Scientist: The target is a bacterial Ig domain-containing protein from Enterococcus: MKYKRNIKMKEYTLGKDTHVSGELLGDIKTIRLEVDGELKRGSTLEFTDKTAFNYYAIDKIKNKHSKVYMVAFDDNDQYVLKRRVKIK
The starting binder is an antibody Fv: VH: EVQLVESGGGLVQPGGSLRLSCVASGLTSNNDPLSWVRQAPGKGLEWVSAIYYDSDDTYYSDSVKGRFTISRDSSMNTLYLQMDSLRVEDTAVYFCARNGPVYRPRYPRIRYYIAYWGQGTLVTVSS VL: QSVVTQPPSVSAAPGQKVTISCSGGSFSIDVYYVSWYQQLPGTAPKLLIYDGNKRQSGIPDRFSGSKSGTSATLDITGLQTGDEADYYCGTDPNSGDFGVFGGGTKLTVL

In silico complex, binder last:
Amino acid sequence: MKYKRNIKMKEYTLGKDTHVSGELLGDIKTIRLEVDGELKRGSTLEFTDKTAFNYYAIDKIKNKHSKVYMVAFDDNDQYVLKRRVKIK
Amino acid sequence: EVQLVESGGGLVQPGGSLRLSCVASGLTSNNDPLSWVRQAPGKGLEWVSAIYYDSDDTYYSDSVKGRFTISRDSSMNTLYLQMDSLRVEDTAVYFCARNGPVYRPRYPRIRYYIAYWGQGTLVTVSS
Amino acid sequence: QSVVTQPPSVSAAPGQKVTISCSGGSFSIDVYYVSWYQQLPGTAPKLLIYDGNKRQSGIPDRFSGSKSGTSATLDITGLQTGDEADYYCGTDPNSGDFGVFGGGTKLTVL
Repeated sequence: MKYKRNIKMKEYTLGKDTHVSGELLGDIKTIRLEVDGELKRGSTLEFTDKTAFNYYAIDKIKNKHSKVYMVAFDDNDQYVLKRRVKIK
Repeated sequence: EVQLVESGGGLVQPGGSLRLSCVASGLTSNNDPLSWVRQAPGKGLEWVSAIYYDSDDTYYSDSVKGRFTISRDSSMNTLYLQMDSLRVEDTAVYFCARNGPVYRPRYPRIRYYIAYWGQGTLVTVSS
Repeated sequence: QSVVTQPPSVSAAPGQKVTISCSGGSFSIDVYYVSWYQQLPGTAPKLLIYDGNKRQSGIPDRFSGSKSGTSATLDITGLQTGDEADYYCGTDPNSGDFGVFGGGTKLTVL
């Protein structure tokens, strides 16, 4: 069964967490963190219809007021969606 | 061929409400961001609101924040703009706009551009 | 008020060339984030150029995008009376928000 494209993430606790973690649903190949409009180095995943991820973020997320998104791209490098990272 | 058709414009008094609709056809994908762009008579273009994948990924200009709500129904290829607490300065032609394909950039920022425009629908806010 | 500046008007005779600039005030515009739109009188805008210098399908090669210093430019060569229109640049406002338009440029073909 093919999942509808999505990114599901745990909340990121500033000062405690080192990674943004969650699941990629659907045909997502690459993720990149976006912080205040700037894309960071990406991760290419061996994805299936549902893929867990653990993205190292401690050096990229500096304060809780930043606009932080996880951005997803498909196997043609085409933009799929982005999701706001909830920061505590 | 991509077509975007707006509807729902009209004459309304200040403080009133309107709901704009935009029906898309000829699309190869429903993943591209959609937006509303307005143009007051004799003025330039003003970006009003955008929706990326769904209602969790929306953006509003400061001039409409809290009064306008963008939404989409991807099953119907339809974009909406609910406009509440309308003001005289909201008088404009409202264009439905669709982004072209956005690819993983080699640059540090995602590039946004509008590939397809509707013909516009006129909203007049006047007493 | 747009932080992206265009000249309010330009003019030239048929067959000539014009250049329309698009610049940020205190912020340098990255040309690769610039798009250009043509709005003929009484019509919706139409995409001409995206990613600074790529032509949309169906746009003649006499329209071109480029860079001049810290500004993006639109060049129109071989001007025709049908090119008389308003021209807008659009760019990413360096905050991760959706784009912003320049104030627009009215082209008159004399």
Where is the site?

Colleague: It spans target strands carrying R32, E34, Y69, V71, F73 and V80 through R84, plus nearby loops. HC and LC mark the binder's heavy and light chains, each numbered sequentially. Structures and outcomes alike are computed predictions, not measurements. The starting Fv has no reliable placement on the target.

Scientist: Are HC Y52E and D56S predicted to improve binding, or are they a liability?

Colleague: They improve predicted binding greatly, and this design becomes the parent. CDR-H2 now has a defined position: HC E52 forms a salt bridge with target K82 and rests against Y69, while HC S56 lies against target R84. Pairing opposite charges plausibly anchors the loop, though either mutation could contribute.

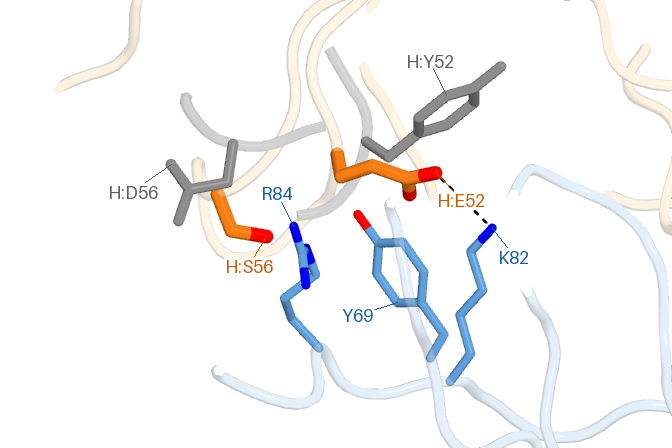
HC Y52E and D56S near target Y69, K82 and R84, with the old binder overlaid on the new pose, old side chains gray, new ones orange and target residues blue. These views use one predicted model apiece and draw its polar contacts as dashes; the text goes by what most predictions agree on, which may be fewer bonds.

Scientist: Is predicted binding lower or higher after HC N30D and P108S?

Colleague: Higher, so both carry forward. HC 30, in CDR-H1, makes no lasting contact before or after, and HC 108, in CDR-H3, keeps its backbone hydrogen bond with target L39. These contacts don't explain the gain.

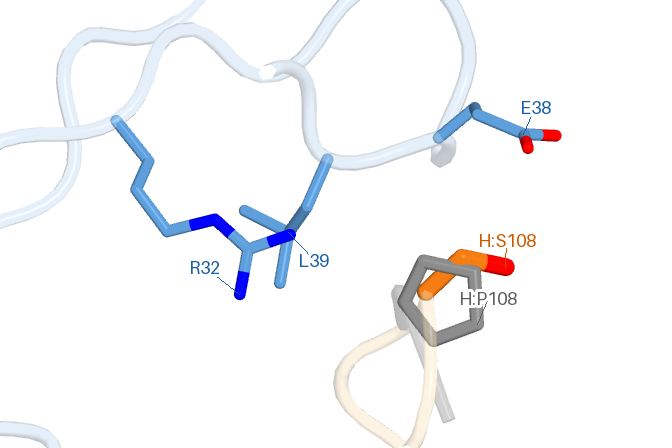
HC P108S near target R32, E38 and L39.

Scientist: Are HC D54S and Y103F neutral in the predictions?

Colleague: No, they're severely detrimental, and the pose becomes uncertain. The parent's HC D54 only grazes target Y69 and R84, but HC Y103 hydrogen-bonds to target R32 and packs against L39 and F73. Phenylalanine lacks that bonding hydroxyl, a likely cost, although losing the aspartate may also matter.

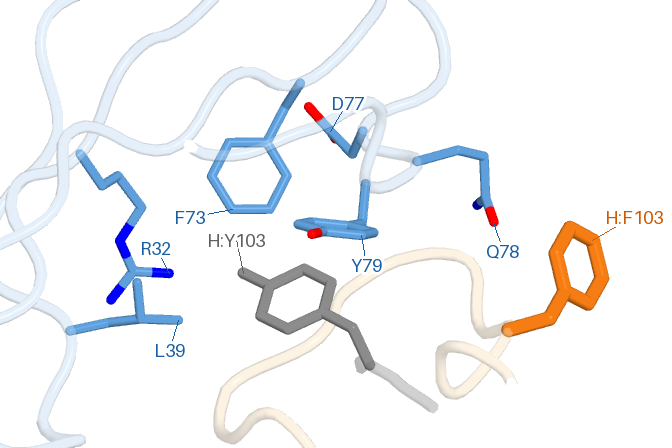
HC Y103F overlaid on the parent's pose, near target R32, L39 and F73.

Scientist: Do HC T58D, P105K, S108V and R109H improve predicted binding?

Colleague: No, they make it much worse, leaving no dependable pose. In the parent, HC T58, S108 and R109 make backbone-involving hydrogen bonds with target K67, L39 and D36 respectively, while HC P105 skims target R32 and D77. Disturbing those bonds could be costly, but no single mutation can be blamed.

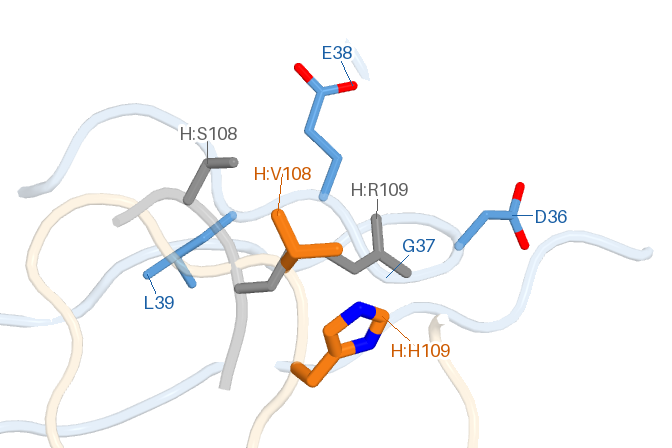
HC R109H and S108V beside target D36 through L39.

Scientist: In short, what is the expected effect of HC P101V with LC S95T?

Colleague: Essentially none, so the parent stays. Valine, small and nonpolar like proline, preserves the packing against target Y79. LC 95, in CDR-L3, has no consistent contact either way. HC D57 loses its packing on target Y69, apparently at little cost.

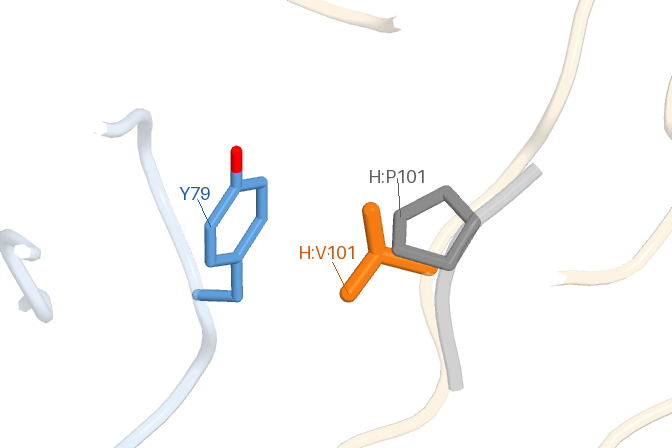
HC P101V beside target Y79.

Scientist: With HC P101V, P105K and I110L plus LC S95T, would you predict a stronger or weaker binder?

Colleague: Stronger, and all four enter the parent. HC K105 forms a salt bridge with target D77, which proline only brushed. HC L110 keeps isoleucine's contact with target Y79 and also reaches L39, suggesting a better hydrophobic fit. Some CDR-H2 packing is lost, while HC S56 gains a hydrogen bond to target Y69. Since the other two mutations were neutral together, the gain probably involves HC K105, L110 or both.

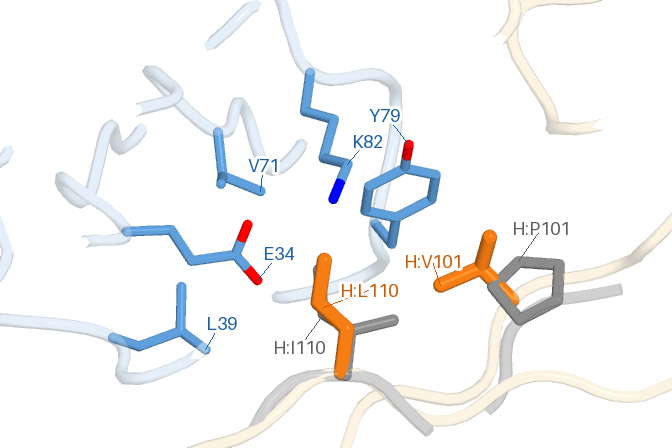
HC I110L and P101V near target L39, V71 and Y79.

Scientist: Do the predictions make HC T28D and L110F an improvement or a liability?

Colleague: A serious liability, with no trustworthy pose remaining. HC T28 had no stable contact, whereas HC L110 sat against target L39 and Y79. I suspect a rigid ring fits there poorly, though the added charge could contribute.

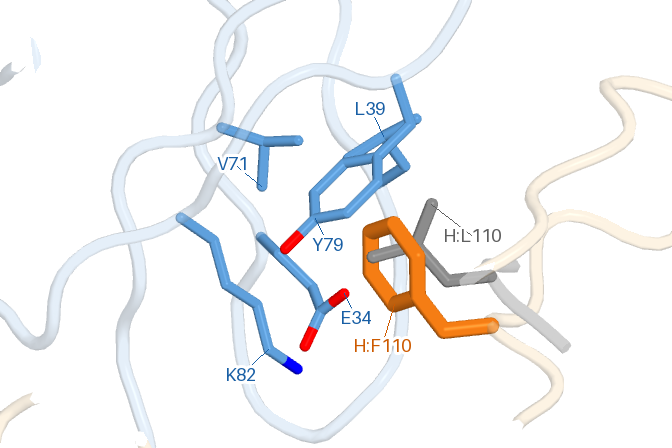
HC L110F near target L39, V71 and Y79.

Scientist: Is modelled binding lower or higher after HC T28Q, D54Q, Y59E and L110Y?

Colleague: Lower, despite new contacts. HC Y110 adds hydrogen bonds to target E34 and K82, HC E59 pairs with target K67, and HC Q54 meets target L81; HC 28 remains unengaged. But the binder shifts, breaking the bridge from HC E52 to target K82 and the bond from HC N31 to target R83. Those losses seem to outweigh the additions.

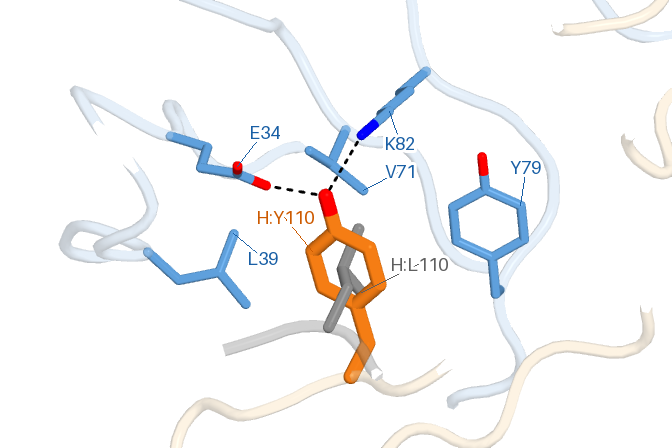
HC L110Y near target E34, L39, Y79 and K82.

Scientist: Are HC S108Y and L110H a neutral change for predicted binding?

Colleague: No, they're highly detrimental. HC 108 keeps its backbone bond, but HC H110 leaves target L39 and Y79 to hydrogen-bond with E34. HC Y103 also switches from target R32 to E34. The new polar bonds appear to be poor compensation for leucine's packing.

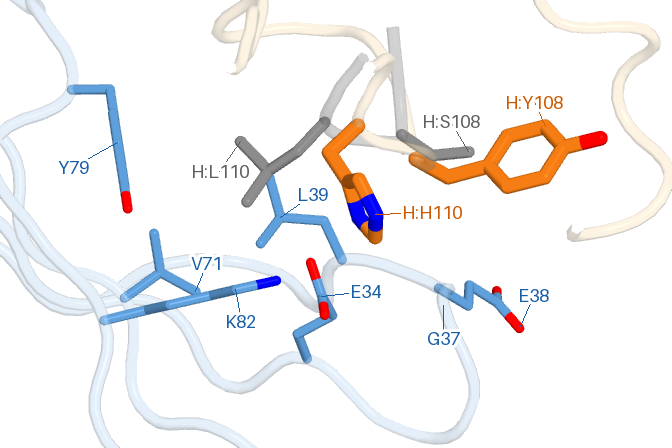
HC L110H and S108Y near target E34, G37 and L39.

Scientist: Do HC N31T and Y53F improve computed binding?

Colleague: No, they're roughly neutral, and neither is kept. HC T31 trades asparagine's hydrogen bond to target R83 for bonds to Y79 and the K82 backbone, still touching L81. HC 53 loses a marginal contact with target R83, which now pairs with HC D30. The exchanges seem to balance.

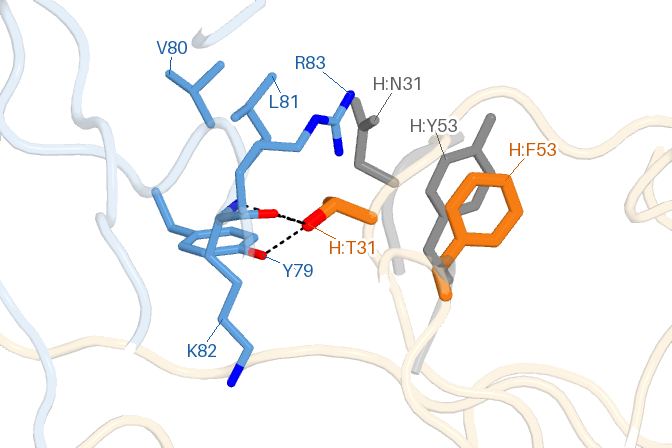
HC N31T and Y53F beside target Y79 through R83.

Scientist: Briefly, what should I expect from HC R109K and L110R?

Colleague: Sharply diminished predicted binding. HC K109 loses arginine's hydrogen bond to the target G37 backbone. HC R110 gains a salt bridge with target E34, but abandons L39 and Y79 and brings its positive charge close to K82. Repulsion and lost packing probably both hurt, and HC Y103 again lets go of target R32.

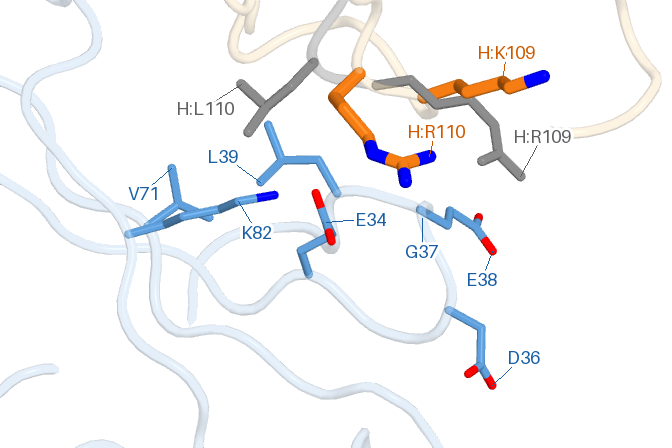
HC L110R and R109K near target E34, G37, L39 and K82.

Scientist: Would HC D32Y with LC D97T give a stronger or weaker predicted binder?

Colleague: Stronger, making this the parent. HC Y32 packs against target Y79, which aspartate scarcely reached; a ring plausibly suits that aromatic neighbor better. HC N31 gains a backbone bond to target Y79 and HC L110 reaches target F73, while HC K105 loosens from target D77. LC 97 has no persistent contact, though an indirect contribution remains possible.

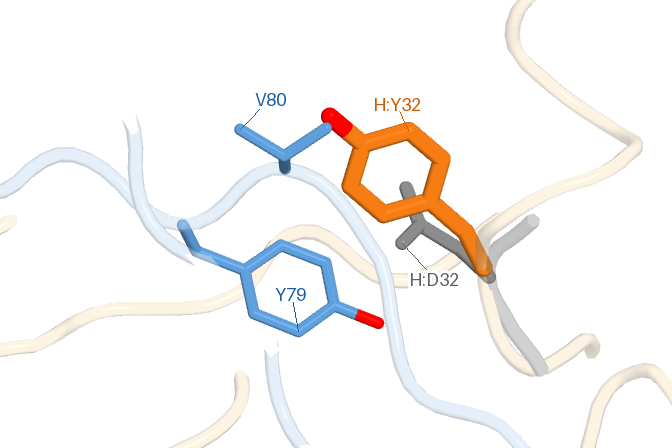
HC D32Y beside target Y79 and V80.

Scientist: Are HC N31Q, Y107H, S108T and L110G expected to help binding or hinder it?

Colleague: They hinder predicted binding badly, and the pose moves. Lacking a side chain, HC G110 gives up target L39, V71, F73 and Y79. HC Q31 leaves target Y79, L81 and R83 for the R5 backbone, HC T108 loses its backbone bond, and HC 107 stays peripheral. Emptying the hydrophobic contact is one likely cause among several.

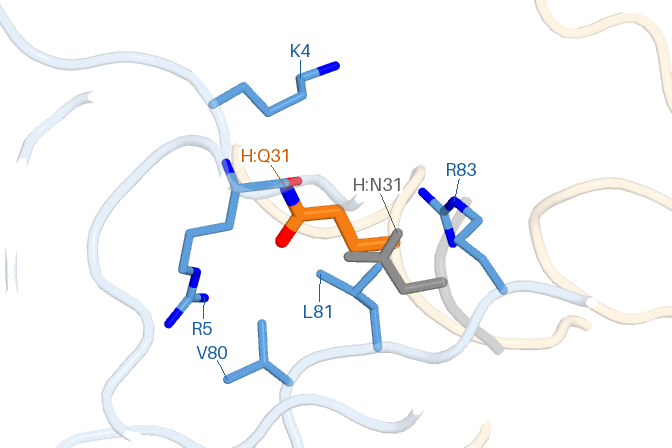
HC N31Q near target R5, L81 and R83.

Scientist: Is predicted binding lower or higher after HC R109E and Y112R?

Colleague: Lower. HC E109 loses the bond to target G37, whose backbone carbonyl can accept a hydrogen bond from arginine but not from a carboxylate. HC R112 loses tyrosine's bond to target K82, a like charge. HC S108 also releases target L39, and HC L110 target Y79, so the loop seems less well seated.

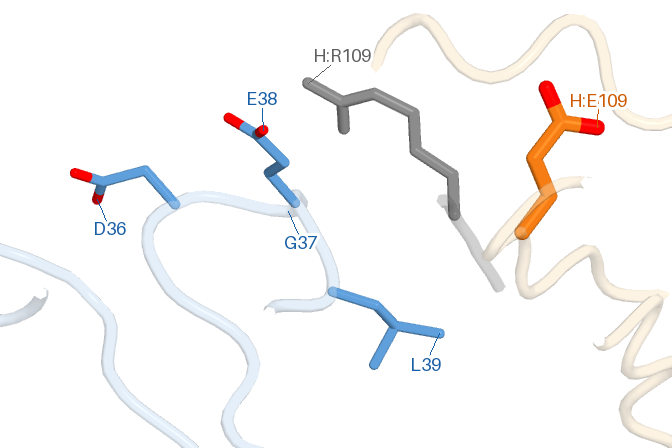
HC R109E beside target D36 through L39.

Scientist: Are HC D57W and K105N predicted to be neutral?

Colleague: No, they're detrimental. HC W57 still packs against target K67 and Y69, but loses aspartate's hydrogen bond to Y69 and salt bridge with R84. HC 105 has only glancing contacts with either residue, so the missing carboxylate is the likelier cause. HC D30 and D54 also lose their links to target K4 and R84.

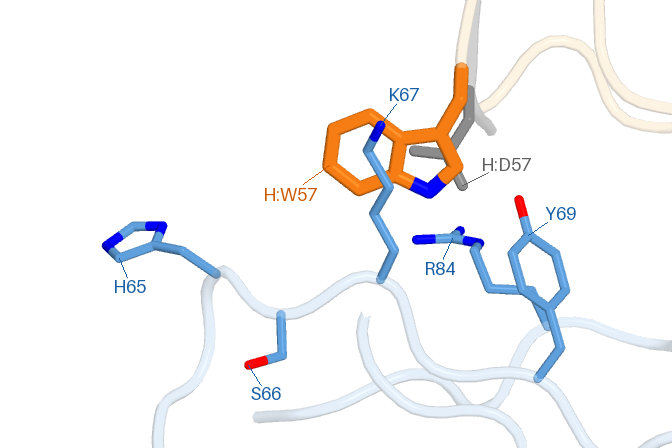
HC D57W near target K67, Y69 and R84.

Scientist: Which design is best overall?

Colleague: The parent carrying HC N30D, D32Y, Y52E, D56S, P101V, P105K, P108S and I110L, with LC S95T and D97T. It has a confidently modelled interface and far better predicted binding than the start.
Its sequence is: VH: EVQLVESGGGLVQPGGSLRLSCVASGLTSDNYPLSWVRQAPGKGLEWVSAIEYDSSDTYYSDSVKGRFTISRDSSMNTLYLQMDSLRVEDTAVYFCARNGVVYRKRYSRLRYYIAYWGQGTLVTVSS VL: QSVVTQPPSVSAAPGQKVTISCSGGSFSIDVYYVSWYQQLPGTAPKLLIYDGNKRQSGIPDRFSGSKSGTSATLDITGLQTGDEADYYCGTDPNTGTFGVFGGGTKLTVL

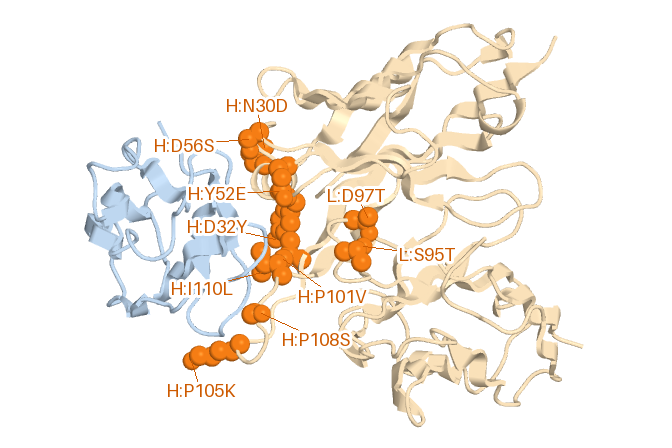
The final complex, with the target pale blue, the binder pale orange and side chains that differ from the start as orange spheres.

Scientist: What does this target want from a binder?

Colleague: The predictions favor a heavy-chain interface combining hydrophobic packing with charge pairing, although the mutations came in groups, so individual roles are inferred. Target L39, V71, F73 and Y79 suit leucine at HC 110, with HC Y32 and a small nonpolar HC 101 also covering Y79. Target K82 and R84 suit acids at HC 52 and 57, and HC D30 pairs with target K4.

Hydrogen bonds complete the fit: HC Y103 to target R32, HC Y112 to target K82, HC R109 to the target G37 backbone, and HC S108's backbone to target L39. HC 31 accepts asparagine or threonine.

The predictions argue against rings, charge or glycine at HC 110, replacing HC R109, crowding target K82 with positive charge, and adding contacts that displace the existing salt bridges.